Nanobody substitutions at a predicted interface with Cas2

The target was the bacterial CRISPR-associated endoribonuclease Cas2. The modelled site lay mostly on its β-strands, with neighboring loop and helix residues, and mixed hydrophobic side chains with polar and charged ones.

Target sequence: MTTYVLYDIPNDAIRTRVAEVCKDYGLQRVQFSAFLGTLTRNKREELYLRIGDVLGDASGKILIQPVCDKDLRTCLTIDNPLDEDDPSDDRTVDAAGH

Starting nanobody (VHH) sequence: QVQLVESGGGLVQPGGSLRLSCAASGRDSPISGFLFLAWFRQAPGQGLEAVATIMVVFDSTYYADSVKGRFTISRDNSKNTLYLQMNSLRAEDTAVYYCAAWDLFSPSYSYWGQGTLVTVSS

Here is the predicted structure of the unmutated complex.
Amino acid sequence: MTTYVLYDIPNDAIRTRVAEVCKDYGLQRVQFSAFLGTLTRNKREELYLRIGDVLGDASGKILIQPVCDKDLRTCLTIDNPLDEDDPSDDRTVDAAGH
Amino acid sequence: QVQLVESGGGLVQPGGSLRLSCAASGRDSPISGFLFLAWFRQAPGQGLEAVATIMVVFDSTYYADSVKGRFTISRDNSKNTLYLQMNSLRAEDTAVYYCAAWDLFSPSYSYWGQGTLVTVSS
């Protein structure tokens, strides 16, 4: 199941360790403090426990958000370009890389 | 479907200030429902640069090093509007500025405004 991991962790060392745990689970960074990938339910629950242990009593916020594949496939988009001057495809490719 | 419309661009002197607005519209299009809201810019002959980003769930903000301390991203959910306050403007800030939104159901930014030109010149 497609899964976002989002966090806001002030401590630099703990934030770095959370990022490394996300990478160990095969997630890819998509923004500052944001990871995306595919996890089974068991791996998602395991990840929750592991990043909870890394955070411990330190200040921080963590969200693990699964997105159902059925919902992704039922997402409907209409894009009727009105003007060839809209470079939206290039902007989508270059979105921050963070 | 979401439409984003930027406004507030123009000509300004170095050291000046400008506030950009990005109004979001469309059925069921609250900006509080996006994963990220961002401002990008593109100077002539350059690629797109992410300038400022909000992670909506935590209201966390991120800035390019080139604008830290000078630019502030913010939003007003009641007006369904994203803002970029630009202070201490420099010639190198001259660019077309775009607002963008990333929804949960896409792997990237899917909604873009048309852009607003900011020119910083004497």

All structures and effects came from computational prediction, and none was confirmed by experiment. Numbering ran sequentially along each chain, without an antibody scheme. Each step made substitutions in the template, meaning the best binder up to that point.

1. The first step combined p.Asp28Gly in CDR1 with p.Leu104Tyr in CDR3. Asp28 had no consistent partner, while Leu104 lay against target Tyr4 and Val67. The variant outperformed the start in silico and became the template. In a shifted pose, Tyr104 met target Tyr4 and Gln65 and formed a backbone hydrogen bond to the former, while binder Met55 lost target Leu6. Tyrosine may have suited this partly polar patch, but neither substitution was tested alone.

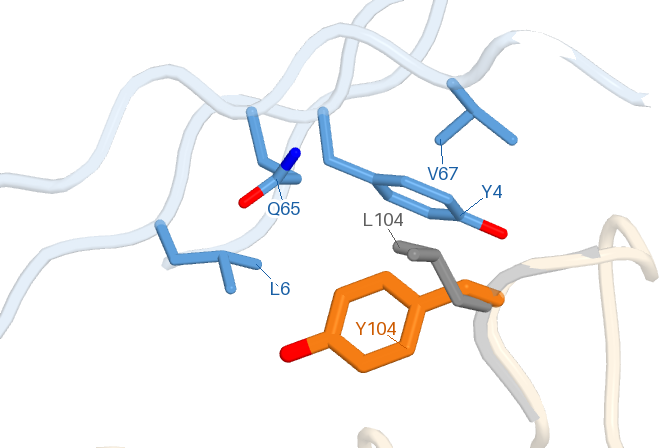
p.Leu104Tyr near target Tyr4, Gln65 and Val67 (blue), with the old side chain gray, the new one orange and the old binder laid onto the new pose. Throughout, dashed lines are the polar contacts of just the one model drawn; the description keeps to bonds found in a majority of the models.

2. Next came p.Tyr62Leu in CDR2 with p.Tyr109Ser in CDR3. Tyr62 had rested on target Phe32, and Tyr109 had hydrogen-bonded to target Gln31. The pair was predicted to destabilize the complex severely. No reliable pose emerged; lost ring packing, a lost hydrogen bond or both could have been responsible.

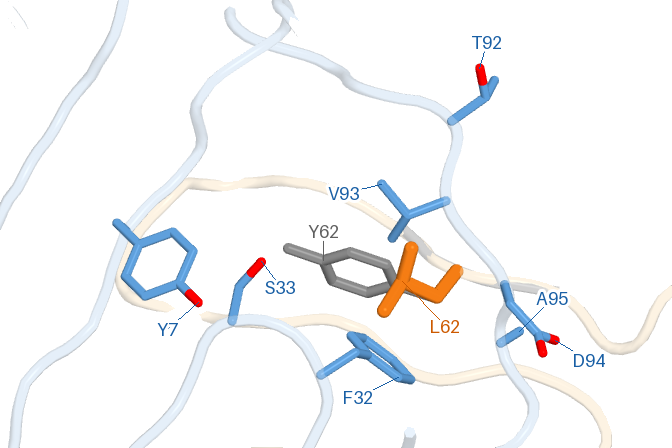
p.Tyr62Leu overlaid on the earlier pose, near target Tyr7, Phe32 and Ser33.

3. In CDR1, p.Phe36Lys replaced a ring that touched target Gln31 and Ala34. It underperformed by a wide margin in silico and could not be placed with confidence. Putting a charge where the ring had packed was probably costly.

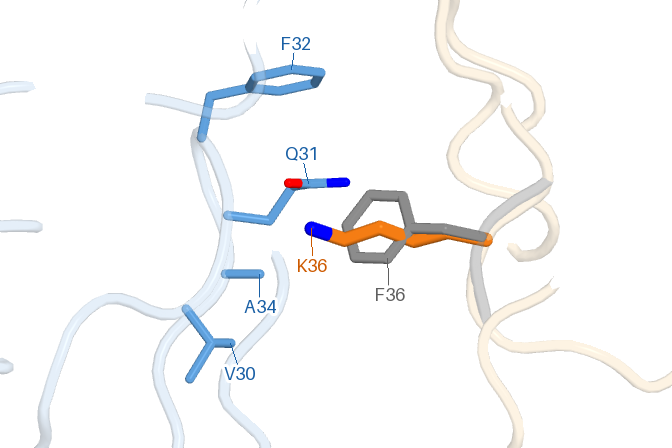
p.Phe36Lys on the earlier pose, beside target Gln31 and Ala34.

4. The substitution p.Val56Tyr enlarged a CDR2 residue with no regular target contact. It was predicted to destabilize the complex and was dropped. Tyr56 found no steady partner either, although the pose moved and binder Tyr109 gained packing against target Gln31. These contacts did not explain the decline.

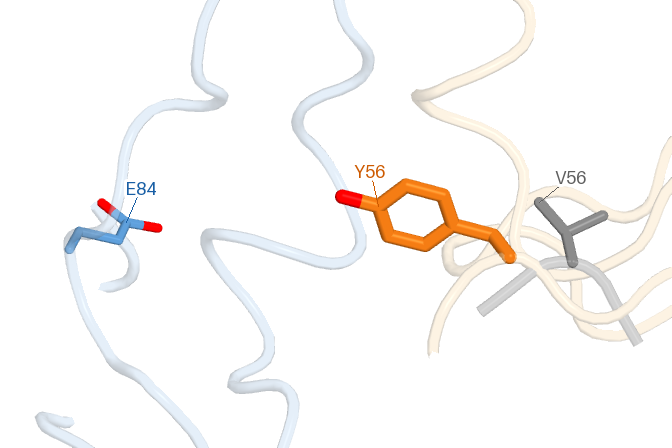
p.Val56Tyr with target Glu84.

5. In CDR3, p.Phe105Val shrank a side chain that lay against target Val67 and Leu72. It was predicted to stabilize the complex and entered the template. Val105 kept only the contact with Leu72, in a target helix, and the pose adjusted, with binder Met55 regaining target Leu6. The smaller hydrophobic group may have let the nanobody settle better against the strands.

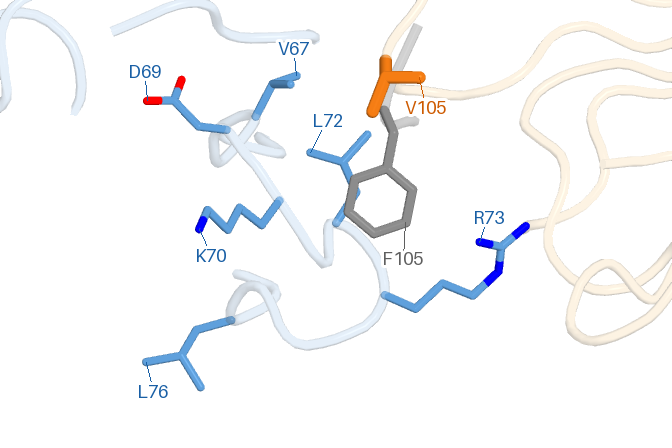
p.Phe105Val near target Val67 and Leu72.

6. This step made p.Gly28Ser at a CDR1 position without a steady target partner. The variant performed about equally in silico, so Gly28 stayed. Despite a change in pose, Ser28 also made no lasting contact, suggesting that glycine was not specifically required.

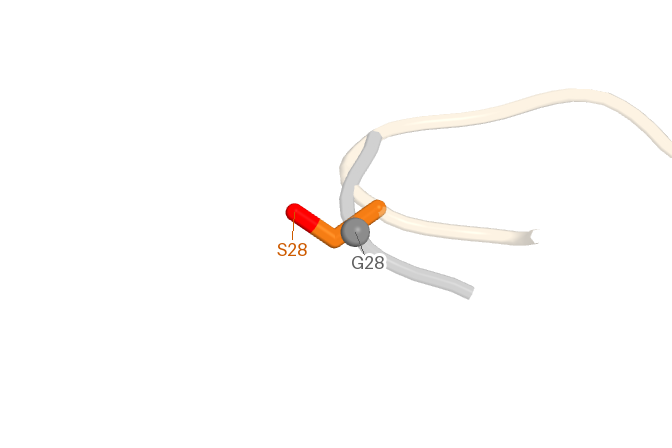
p.Gly28Ser, with the old binder laid onto the new pose and no target residue close enough to draw.

7. Two CDR2 substitutions, p.Phe58His and p.Tyr62Phe, came together. Phe58 had nestled among target Leu6, Tyr7, Asp8, Lys61, Ile62 and Leu63, while Tyr62 touched target Phe32. The variant greatly underperformed in silico and gave no trustworthy pose. Histidine may have been too polar for that strand surface, though the missing Tyr62 hydroxyl could also have mattered.

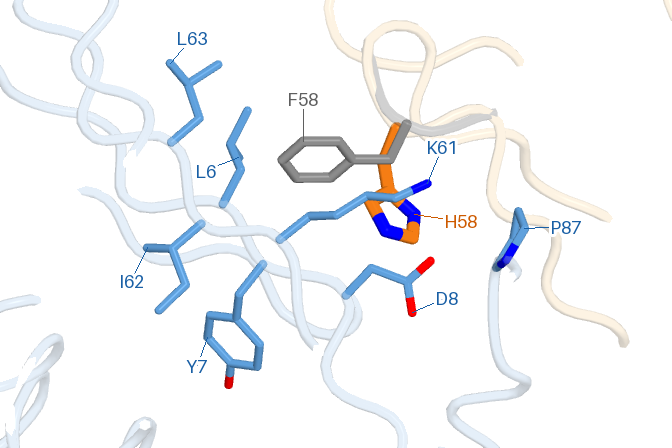
p.Phe58His superimposed on the earlier pose, among target Leu6, Tyr7, Ile62 and Leu63.

8. Here p.Phe36Gln was paired with p.Phe58Tyr, altering the ring on target Gln31 and Ala34 and the ring on the patch around target Leu6 and Leu63. Together they were predicted to destabilize the complex strongly. The binder's position was unresolved. Both added polarity at packing sites, a plausible cost that could not be divided between them.

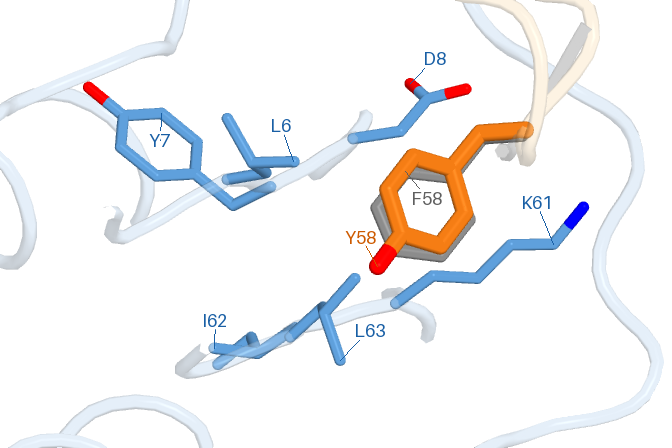
p.Phe58Tyr on the earlier pose, near target Leu6, Asp8, Lys61 and Leu63.

9. In CDR3, p.Asp103Leu removed a charge that only grazed target Tyr4 and Leu72. Predicted stability was essentially unchanged, and the template kept Asp103. The pose shifted and Leu103 merely brushed target Tyr4, probably burying too little surface to help.

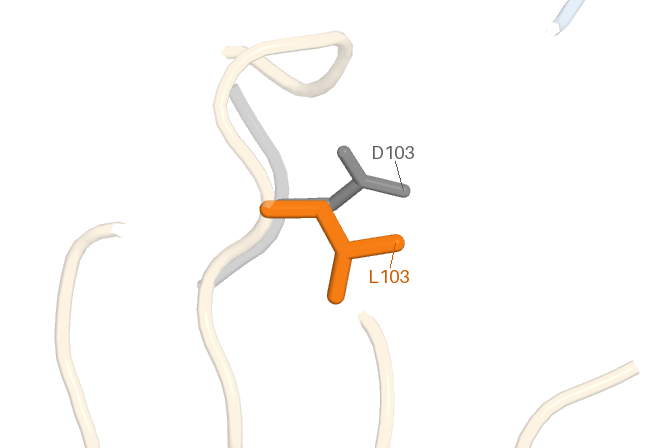
p.Asp103Leu, with the old binder fitted to the new pose and no target residue within drawing range.

10. The substitution p.Leu35Val shortened a CDR1 side chain seated on target Tyr4 and Leu6. It outperformed the template in silico and was carried forward. Val35 kept both partners; binder Tyr104 gained target Val67, while binder Ser106 lost its backbone hydrogen bond to target Tyr4. A compact, β-branched residue may have fitted this hydrophobic strand surface more comfortably.

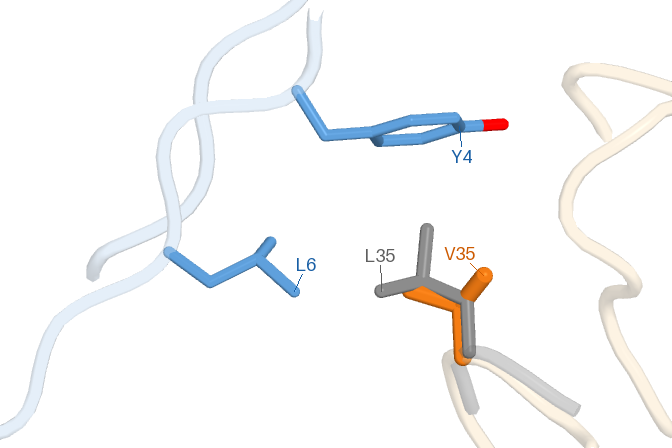
p.Leu35Val against target Tyr4 and Leu6.

11. This step joined p.Phe36Gln with p.Ser60Val. Phe36 had contacted target Gln31 and Ala34, and Ser60 in CDR2 had hydrogen-bonded to target Asp8. The variant underperformed heavily in silico, with no dependable pose. Valine lacked the bonding hydroxyl and glutamine lacked the ring, so either loss might have contributed.

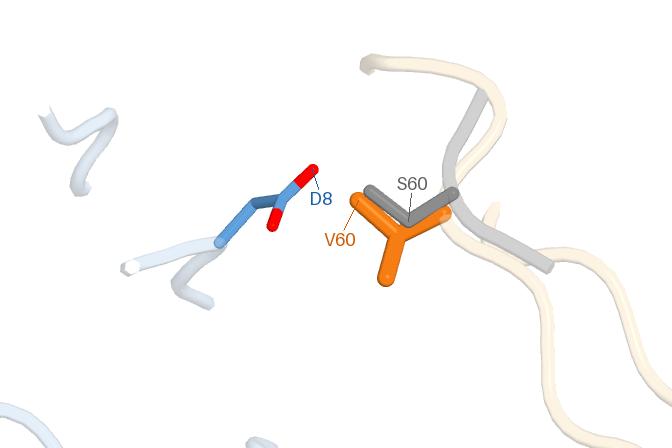
p.Ser60Val overlaid on the earlier pose, beside target Asp8.

12. In CDR3, p.Pro107Val replaced a residue resting on target Leu36. The result was roughly neutral in silico, and Pro107 was retained. Val107 kept that contact in an altered pose, while binder Tyr104 lost target Val67. Either small nonpolar side chain seemed adequate.

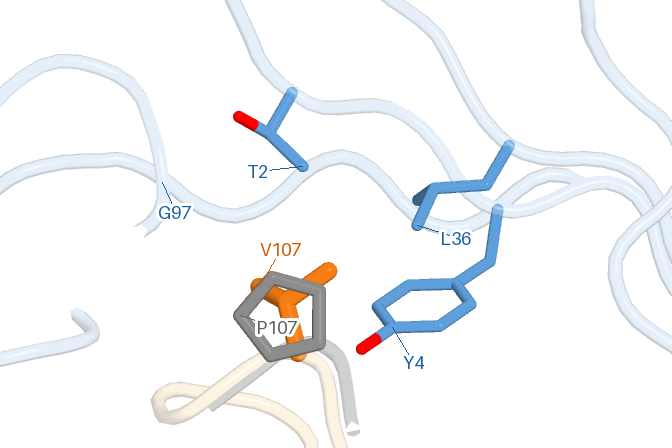
p.Pro107Val near target Tyr4 and Leu36, with the old binder laid onto the new pose.

13. The single substitution p.Tyr109Met changed the CDR3 residue hydrogen-bonded to target Gln31. It was predicted to destabilize the complex greatly, and no credible pose remained. Methionine offered neither a ring nor a hydroxyl for the glutamine amide, suggesting that loss of this tyrosine also mattered in step 2.

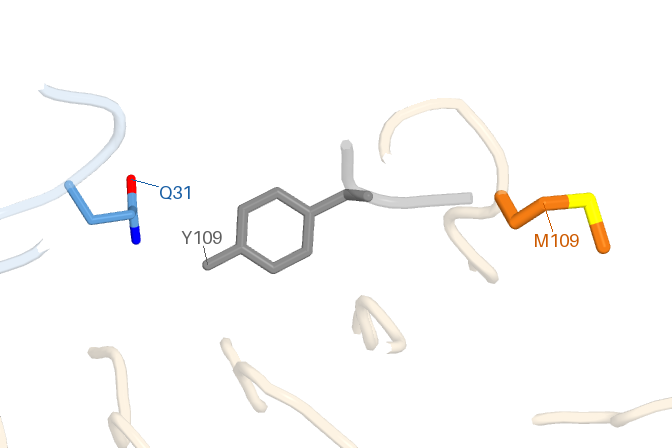
p.Tyr109Met on the earlier pose, next to target Gln31.

14. With p.Phe36Tyr, a hydroxyl was added to the CDR1 ring lying against target Gln31 and Ala34. The variant underperformed sharply in silico and could not be positioned reliably. Aromatic character alone was evidently insufficient. A snug site intolerant of polar groups would fit this result and those with lysine and glutamine.

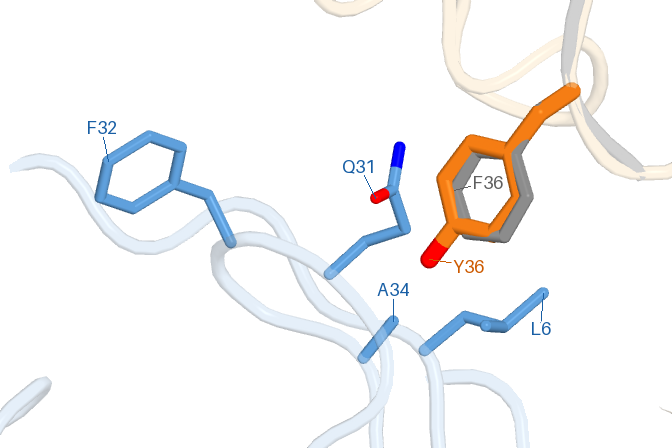
p.Phe36Tyr superimposed on the earlier pose, near target Leu6, Gln31 and Ala34.

15. The substitution p.Val35Glu put an acid at the CDR1 position touching target Tyr4 and Leu6. A large destabilization was predicted, without a convincing pose. Leucine and valine had both packed there, so burying a carboxylate on this hydrophobic surface was the likely penalty.

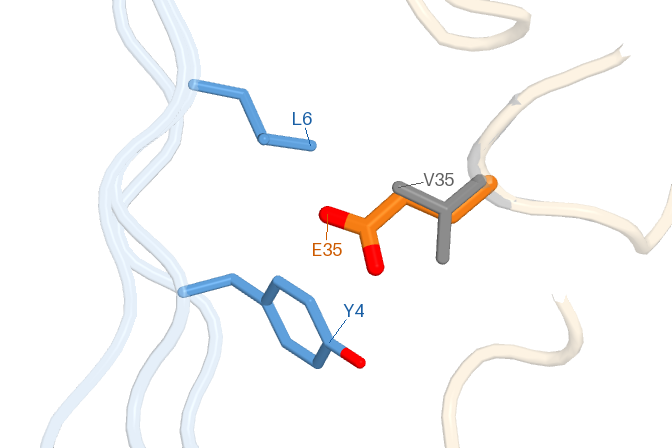
p.Val35Glu on the earlier pose, beside target Tyr4 and Leu6.

16. In CDR2, p.Phe58Asp replaced the ring spanning target Leu6 to Asp8 and Lys61 to Leu63. It underperformed drastically in silico, leaving the binding arrangement uncertain. Aspartate probably gave up broad nonpolar packing and may have been repelled by target Asp8.

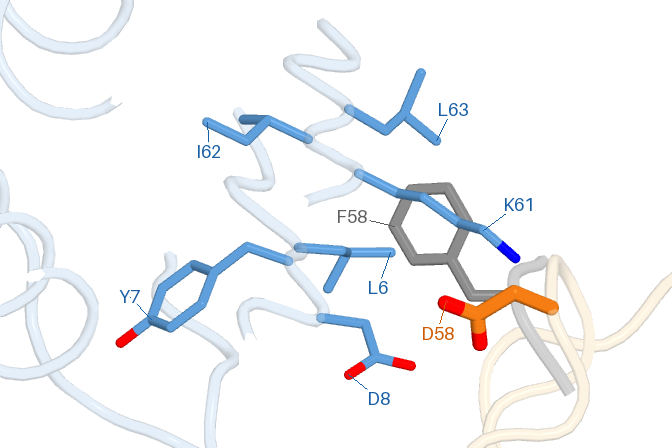
p.Phe58Asp overlaid on the earlier pose, among target Leu6, Asp8, Lys61 and Leu63.

17. The substitution p.Met55Ile introduced branching at a CDR2 position contacting target Leu6 and Ser33. It about matched the template in silico and was not adopted. Ile55 held both contacts, and as the pose moved, binder Phe36 gained target Leu6 and Val30. Either hydrophobic residue appeared to serve, and the added contacts brought no clear benefit.

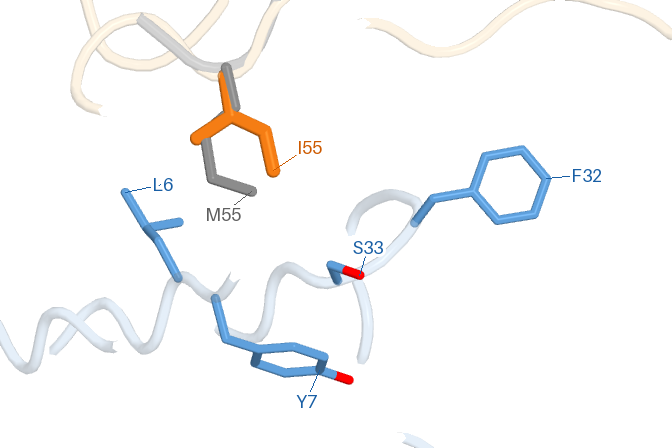
p.Met55Ile near target Leu6 and Ser33, with the old binder fitted to the new pose.

18. Together, p.Tyr104Leu and p.Val105Phe restored the starting CDR3. Tyr104 had touched target Tyr4, Gln65 and Val67, with a backbone hydrogen bond to Tyr4, and Val105 had touched target Leu72. The pair was predicted to destabilize the complex and was set aside. Leu104 lost target Gln65 but kept the rest, including the hydrogen bond, while Phe105 met target Val67 instead of Leu72. The lost packing may explain the decline, which agreed with step 5 but did not isolate position 104.

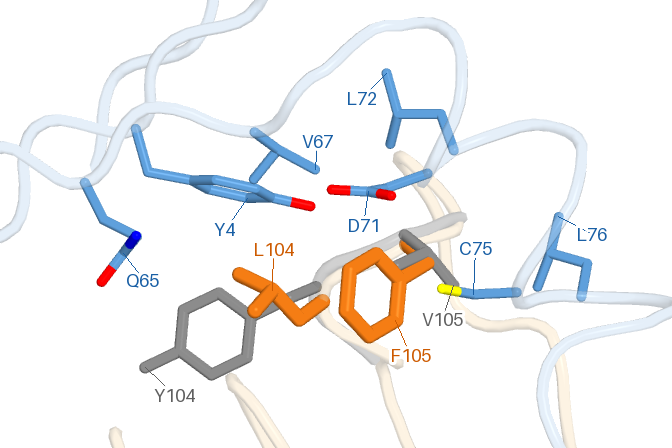
p.Tyr104Leu and p.Val105Phe near target Tyr4, Gln65, Val67 and Leu72, with the old binder laid onto the new pose.

The best design was the template from step 10, carrying p.Asp28Gly, p.Leu35Val, p.Leu104Tyr and p.Phe105Val. It far outperformed the start in silico, and its interface was predicted with moderate confidence.

Final sequence: QVQLVESGGGLVQPGGSLRLSCAASGRGSPISGFVFLAWFRQAPGQGLEAVATIMVVFDSTYYADSVKGRFTISRDNSKNTLYLQMNSLRAEDTAVYYCAAWDYVSPSYSYWGQGTLVTVSS

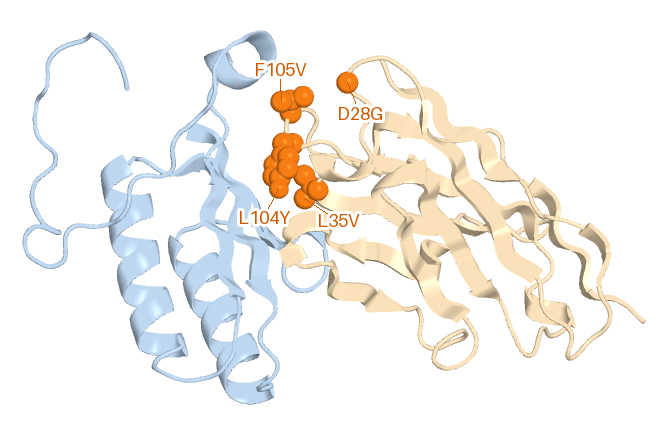
The whole final complex, with Cas2 pale blue, the nanobody pale orange and side chains that differ from the start as orange spheres.

Overall, the predictions favored a binder that covered the Cas2 strands with well-fitted nonpolar side chains: Phe58 on the patch around target Leu6 and Leu63, Phe36 against target Gln31 and Ala34, and Val35 on target Tyr4 and Leu6. They also favored Tyr109 as a hydrogen-bond partner for target Gln31 and Val105 against target Leu72. At binder positions 35 and 105, valine did better than the larger starting residue.

Support for binder Tyr104 near target Gln65, Ser60 near target Asp8 and Tyr62 on target Phe32 came only from paired substitutions. Binder Val57, on target Leu63, and Trp102, on target Tyr4 and Val30, were never varied. Binder positions 28, 55, 103 and 107 each tolerated an alternative. The predictions argued against charge at binder positions 35, 36 and 58, even an added hydroxyl at 36, tyrosine at 56 and the loss of Tyr109.